Side-chain swaps in a minibinder against a gammaproteobacterial DUF3316 protein

Target, a DUF3316 domain-containing protein: MHNLRPLNFSKKLTCSLNAILLTLTLTIVNQAVADETTIVTIPTMNDARVFAEFKDKMPAVVNYFTKSTEEDVIGFYQKEYGQALNQERKRGRLTLNFSQEKHDIRVVISQQNHLRQVDVIIENSTSK

Starting binder, 64 residues: MSNNVDLGFSAEEEKLFDEMSAEGNRMIKEMIESSSEEDRKQKLDEYLEYARKFNRLLKALEEQ

Modelled complex:
């Protein structure tokens, strides 16, 4: 039993079994990225604290909280999706609607004292 | 990674967030697993209403 298993990184690439083990772990790490974006990627503010997220299937949904202002959130999604097709404000909530290729994107920004709750919902537009 | 963003929550608020986030994710998972489009629309509506409730509870805690 050898307690000195960690092999100080991959510096010993040509070494015996330990180098092979390192190579296997690197391969596994690379594969995880592809599975995270099976349908669509939903960008979030840099300071987003994700409350709920489901992106495996349409509709894709992300709900998060941010300290960013309402204006910053609007600007962020307009850079991502272009000019909003419309903006609707109802007491405490601002809804932005976007269309991009074959997707309808709805961004709902809920007013709070010091946090914004942001919901991003992406659907296939072909249902219409 | 980005899931641990510090938003300045109190210990009480962090506890509420974690508990309600777990329930919110469970509700969305049920929605995704439904094979009926009509059921998924209803479950999405229920989730959005739940998230609005959480938003109000969080605000109320912060005002204390």
């Amino acid at each position: 039993m050898h307690n000195l298993r960690p092999l100080n990184f991959s510096k010993k690439l040509t070494c015996s079994l330990n180098a092979i083990l390192l190579t296997l772990t690197l391969t596994i790490v690379n594969q995880a990225v592809a599975d995270e974006t099976t349908i669509v990627t939903i960008p979030t503010m840099n300071d987003a604290r994700v409350f709920a997220e489901f992106k495996d299937k349409m509709p894709a949904v992300v709900n998060y909280f941010t300290k960013s202002t309402e204006e910053d959130v609007i600007g962020f999604y307009q850079k991502e999706y272009g000019q909003a097709l419309n903006q609707e404000r109802k007491r405490g909530r601002l809804t932005l609607n976007f269309s991009q290729e074959k997707h309808d994107i709805r961004v709902v920004i809920s007013q709070q004292n010091h946090l914004r709750q942001v919901d991003v919902i992406i659907e296939n537009s072909t249902s219409k | 990674m980005s899931n641990n963003v510090d938003l300045g929550f109190s210990a009480e608020e962090e506890k509420l967030f974690d508990e309600m986030s777990a329930e919110g994710n469970r509700m969305i998972k049920e929605m995704i697993e439904s094979s009926s489009e009509e059921d998924r629309k209803q479950k999405l509506d229920e989730y959005l209403e739940y998230a609005r409730k959480f938003n109000r509870l969080l605000k109320a805690l912060e005002e204390q």

The site is built mostly from target strands. One stretch presents R49, V50, F51, A52, E53 and F54, followed by a loop carrying K57, M58 and P59. Target V61, F65, Q112, L115 and Q117 extend the surface. The binder meets it with an N-terminal loop and two helices.

Everything said here about structures and binding comes from computational prediction, not measurement. Each candidate is compared with the parent sequence, meaning the best design up to that point.

1. N55→H leaves computed binding about level, so the parent sequence stays. On the second helix, N55 hydrogen-bonds to target Q112 and Q117, whereas histidine only rests against Q112. Those bonds apparently add little that the ring cannot make up for.

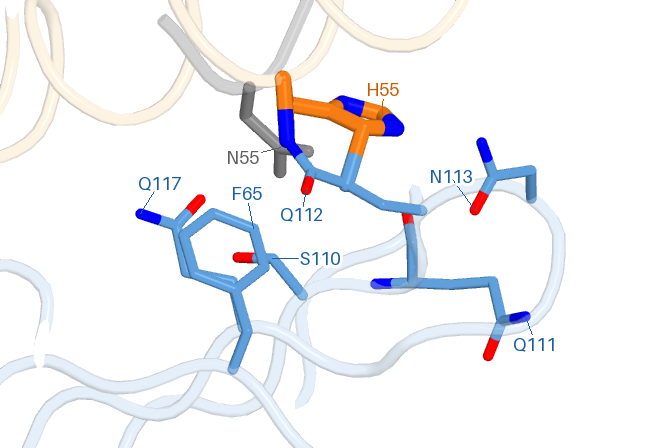
N55→H near target Q112 and Q117, with the old side chain gray, the new one orange and target residues blue. Each close-up shows one of several predicted models, with close polar atoms joined by dashes; some don't hold up in repeat predictions, and the text doesn't count them.

2. With F17→S, computed binding goes down. F17, on the first helix, lies against target R49, F51 and F65. The serine variant cannot be placed reliably, so its contacts are unknown, but losing a large nonpolar group at this patch is a likely cause.

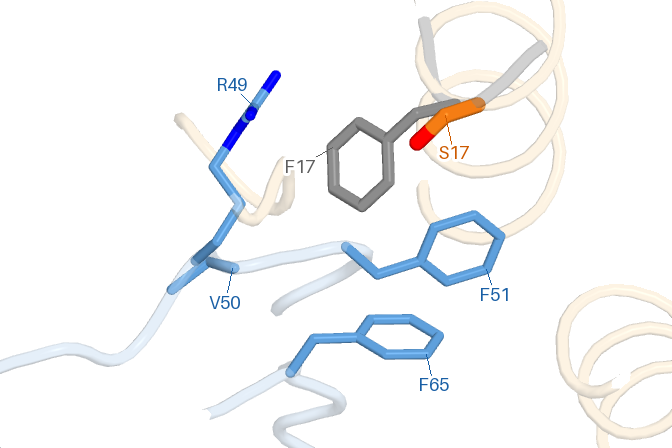
F17→S overlaid on the parent's pose, with target R49, F51 and F65.

3. V5→R makes no clear difference to computed binding and is not kept. Valine in the binder's N-terminal loop touches target D47, A48 and R49, while arginine finds no lasting partner. This loop contact seems dispensable.

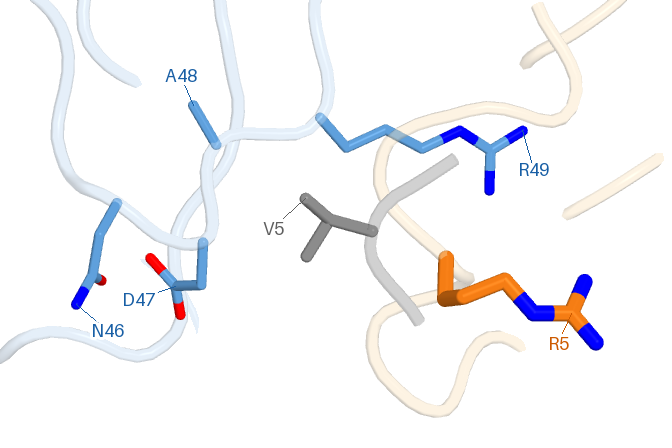
V5→R beside target D47, A48 and R49.

4. F17→W + I28→L is expected to be a much stronger binder and becomes the parent sequence. Tryptophan keeps the contacts with target R49, F51 and F65 and adds V50. Farther along the first helix, leucine retains target A52 and F54 and also reaches E53 and V61. Binder M31 now meets target P59, and the backbone of binder A51 bonds to target Q117, although binder D18 loses its salt bridge to target R49. Both new side chains plausibly fill the surface better, but their contributions cannot be separated.

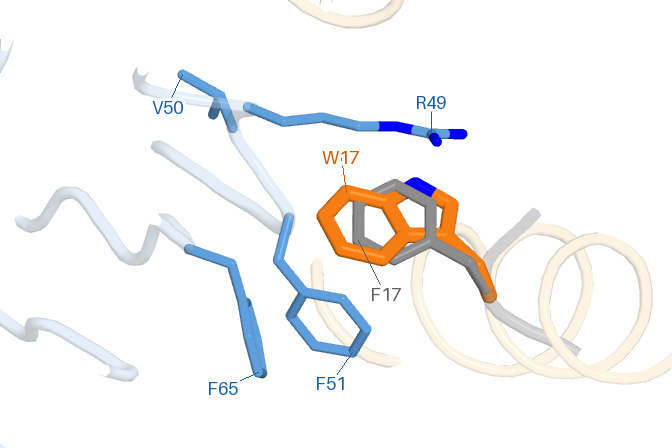
F17→W among target R49, V50, F51 and F65.

5. S21→D sends computed binding sharply down. Serine, midway along the first helix, sits against target F51 and hydrogen-bonds to its backbone, while aspartate hardly reaches it. Binder N25 also loses its bonds to the target backbone at F51 and E53 and its contact with A52. A charged group that cannot donate a hydrogen bond probably suits this close approach poorly.

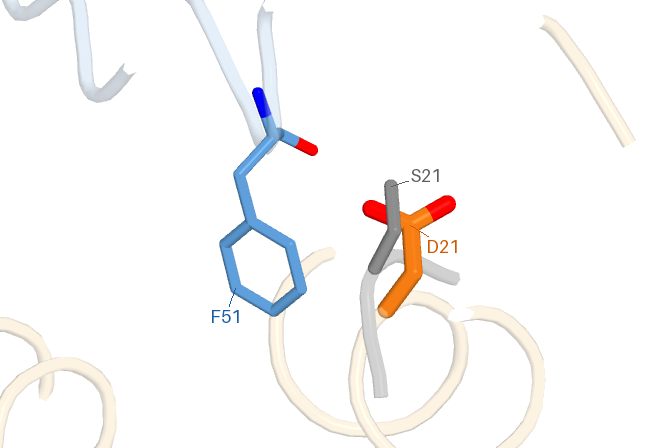
S21→D next to target F51.

6. M20→R + L44→E gives what should be a much weaker binder, according to the prediction. Arginine still lies against target F51, as methionine did. On the second helix, glutamate forms a salt bridge with target R106, which leucine only grazed. Despite this and new hydrogen bonds elsewhere, the first helix loses its links from N25, L28 and M31 to target F51, F54 and P59, respectively. That loosening may outweigh the gains, though neither swap can be blamed alone.

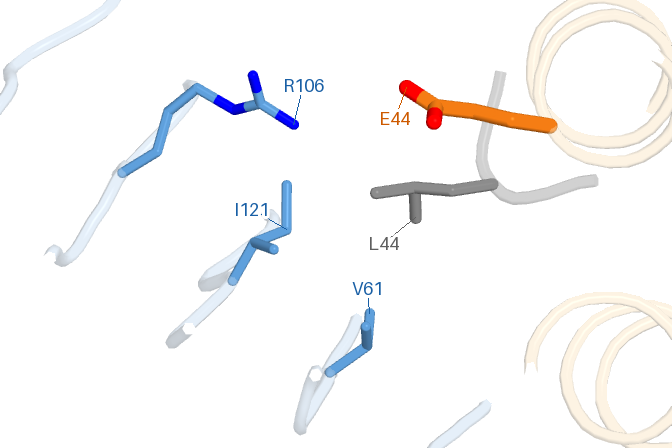
L44→E with target V61, R106 and I121.

7. Computed binding drops with W17→M. Methionine keeps target R49, F51 and F65 but misses V50, and binder N25 loses its bond to the target F51 backbone. Binder R52 also ends up near the similarly charged target R91. A flexible chain seems to cover this patch less well than the broad indole ring.

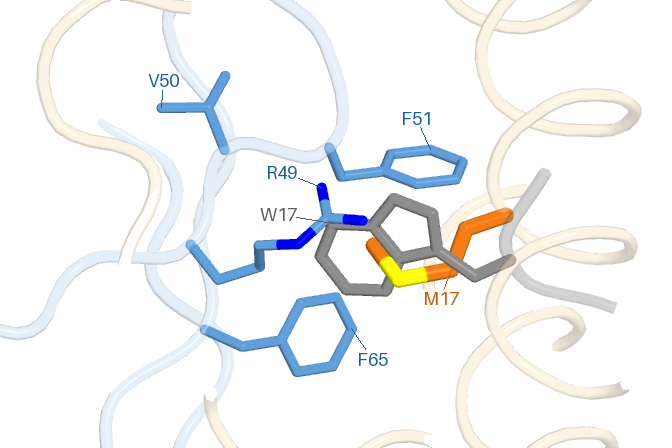
W17→M beside target R49, V50, F51 and F65.

8. W17→E is expected to be a far weaker binder. No dependable pose emerges to compare with tryptophan's contacts. Glutamate could in principle pair with target R49, but it would probably make a poor neighbour for the rings of target F51 and F65.

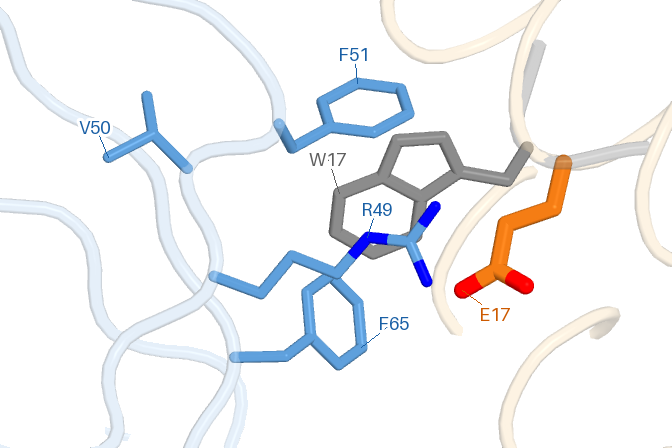
W17→E overlaid on the parent's pose, with target R49, F51 and F65.

9. With E62→S, computed binding goes up, and the swap joins the parent sequence. Both side chains, near the end of the second helix, hydrogen-bond to target N113. The contacts do not explain the gain.

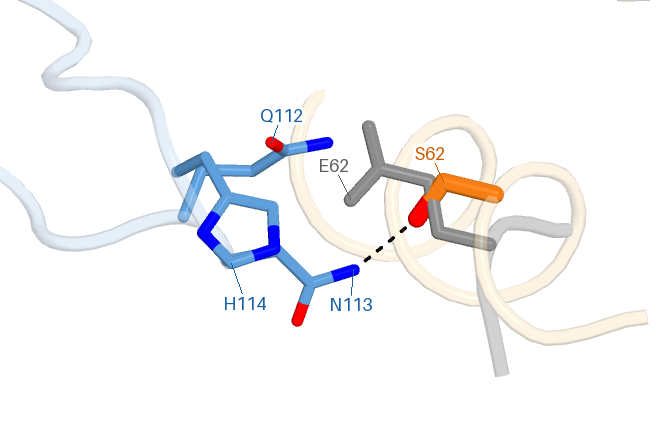
E62→S near target Q112, N113 and H114.

10. I32→G raises computed binding and is carried forward. Isoleucine, late in the first helix, lay against target F54, K57 and P59, whereas glycine bonds to K57 through its own backbone. Binder M31 now touches target F54, and binder R40 bonds to the target M58 backbone, despite approaching the positive K57. Removing the side chain may let the binder settle better against this target loop.

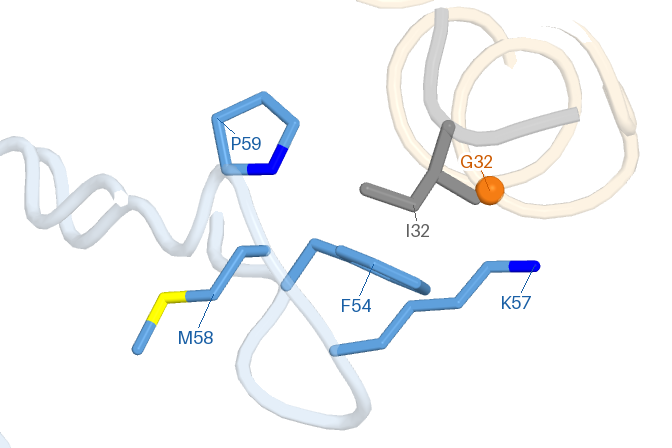
I32→G with target F54, K57, M58 and P59.

11. L28→N takes computed binding steeply down. Asparagine keeps target F54 and bonds to the E53 backbone, but gives up leucine's contacts with A52 and V61. Binder S21 and N25 both lose their bonds to the target F51 backbone. Nonpolar bulk here probably helps seat the first helix, and the contacts gained elsewhere do not compensate.

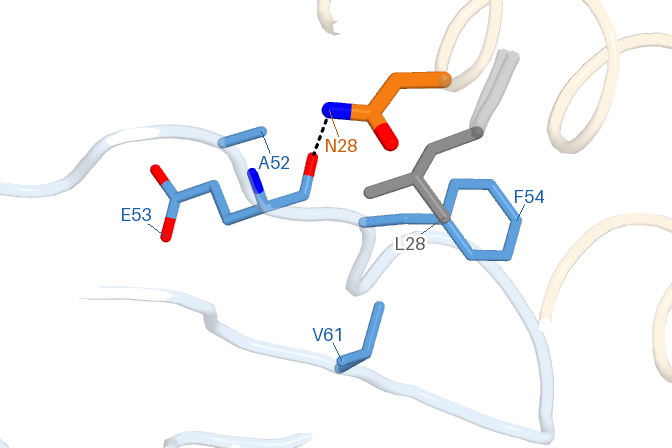
L28→N among target A52, E53, F54 and V61.

12. The M20→V candidate is expected to be a much weaker binder. Valine touches target F51, as methionine did, but neighbouring binder S21 loses its bond to that residue's backbone. A short, beta-branched side chain may shift how the helix sits, though the contacts only partly explain so large a drop.

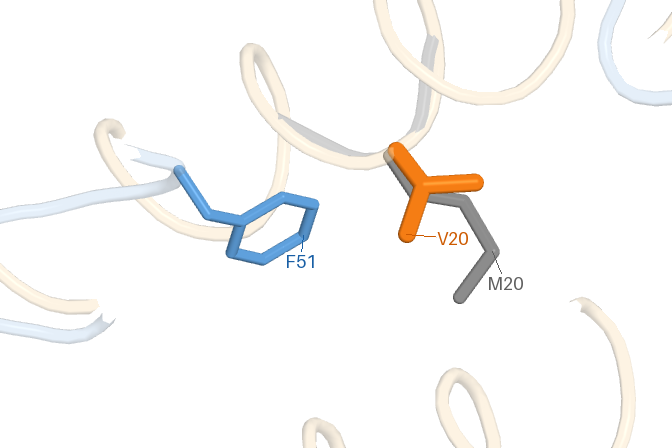
M20→V at target F51, with the old binder overlaid on the new pose.

13. G24→F lowers computed binding. Glycine in the first helix only brushes target A52, while phenylalanine contacts both F51 and A52. However, binder Y47 loses its own contact with target A52, suggesting that the ring crowds a space better left open.

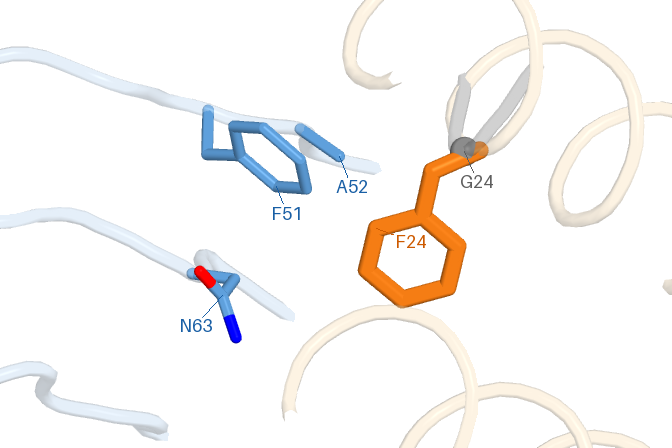
G24→F near target F51, A52 and N63, with the old binder overlaid on the new pose.

14. For D6→A + S21→N, computed binding goes down. In the binder's loop, A6 makes a backbone hydrogen bond to target K67, which aspartate scarcely touched. N21 preserves serine's contacts with target F51, yet binder N25 loses its hold on target F51, A52 and E53. The same loss followed S21→D, which points to extra bulk at position 21, although the two swaps here are not separated.

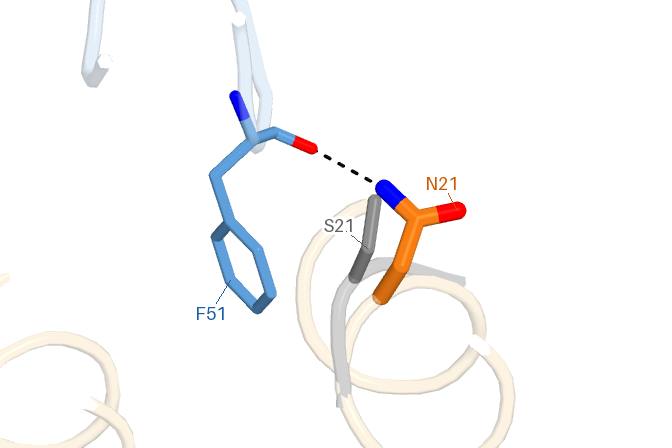
S21→N beside target F51.

15. G32→Y + L48→Y is expected to be a weaker binder. Y32 lies against target F54 and K57, replacing glycine's backbone bond, and on the second helix Y48 adds target D119 to leucine's contact with I121. The binder's M31 and R40 contacts that arrived with glycine disappear. This fits a preference for little bulk at position 32, but Y48 may share the responsibility.

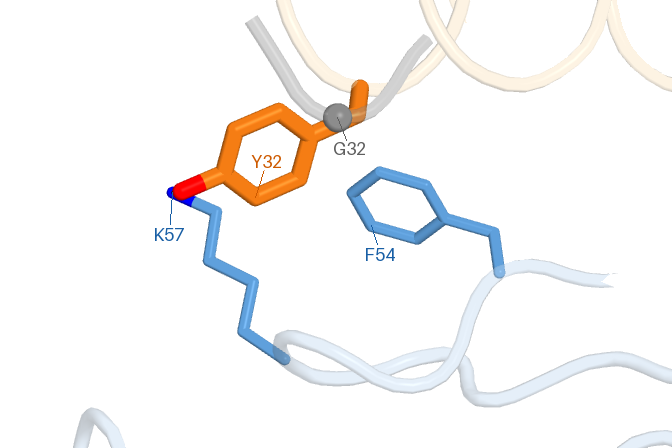
G32→Y next to target F54 and K57.

16. W17→Y + N25→M brings a large fall in computed binding. Tyrosine keeps target R49, F51 and F65 and bonds to the backbone of R49 and V50, but lacks tryptophan's close fit against V50. Methionine keeps target A52 but cannot reproduce asparagine's bonds to the F51 and E53 backbone. Either change could matter, and restoring the salt bridge from binder D18 to target R49 does not rescue the pair.

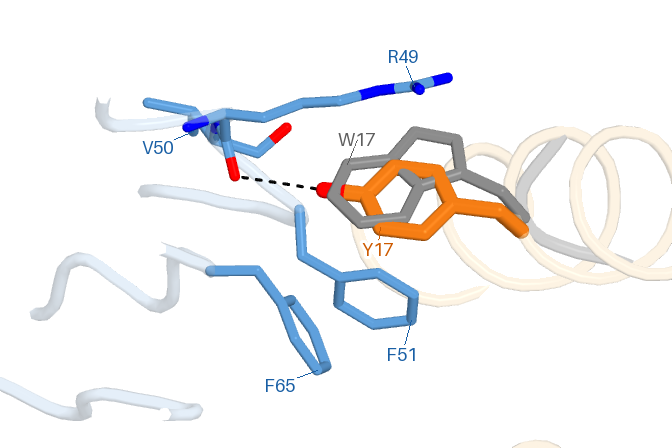
W17→Y among target R49, V50, F51 and F65.

17. After E63→K, computed binding is essentially unchanged, and the parent sequence stays. Either side chain, at the tip of the second helix, only skims target N113, which probably explains why reversing the charge matters so little.

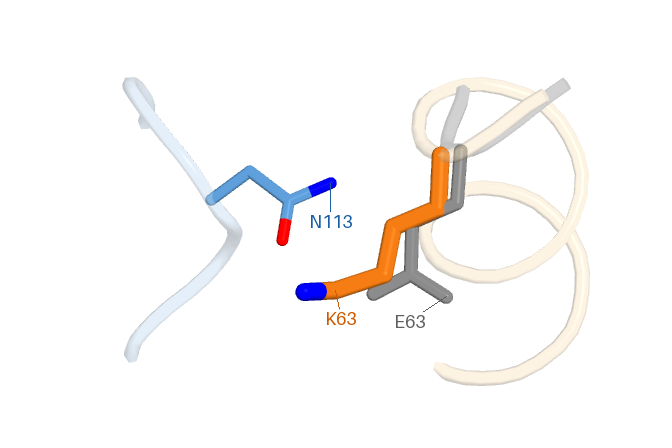
E63→K near target N113.

The best design carries F17→W + I28→L + I32→G + E62→S. Its interface is confidently modelled, and it is expected to be a much stronger binder than the start.

Final sequence: MSNNVDLGFSAEEEKLWDEMSAEGNRMLKEMGESSSEEDRKQKLDEYLEYARKFNRLLKALSEQ

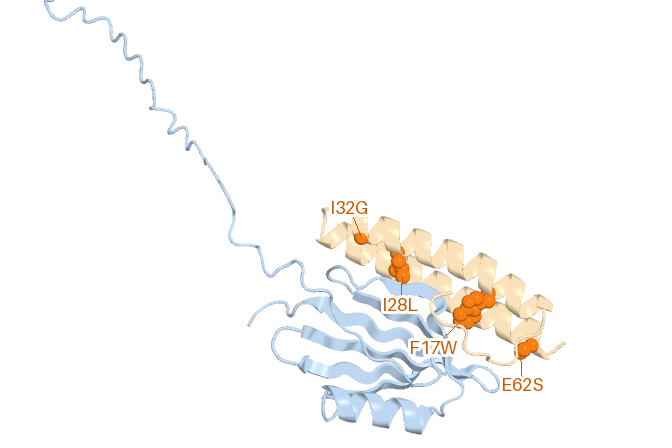
The final complex, with the target pale blue, the binder pale orange and side chains that differ from the start as orange spheres.

The predictions favor a first helix lying close along the target strand from R49 to F54, held by two nonpolar anchors. One is a broad aromatic at binder position 17, with tryptophan covering target R49, V50, F51 and F65. The other is leucine at 28, reaching target A52, F54 and V61. Between them, the favored binder has methionine at 20, plus S21 and N25 to hydrogen-bond to the target backbone. Many candidates with lower computed binding lose at least one of those bonds.

The predictions also favor glycine at binder positions 24 and 32 and, for unclear reasons, serine at 62, while positions 5, 55 and 63 tolerate the swaps tried. They argue against small or acidic residues at 17, valine at 20, charge or extra bulk at 21, a polar replacement at 28, and new contacts that come at the expense of the first helix's fit against the strand.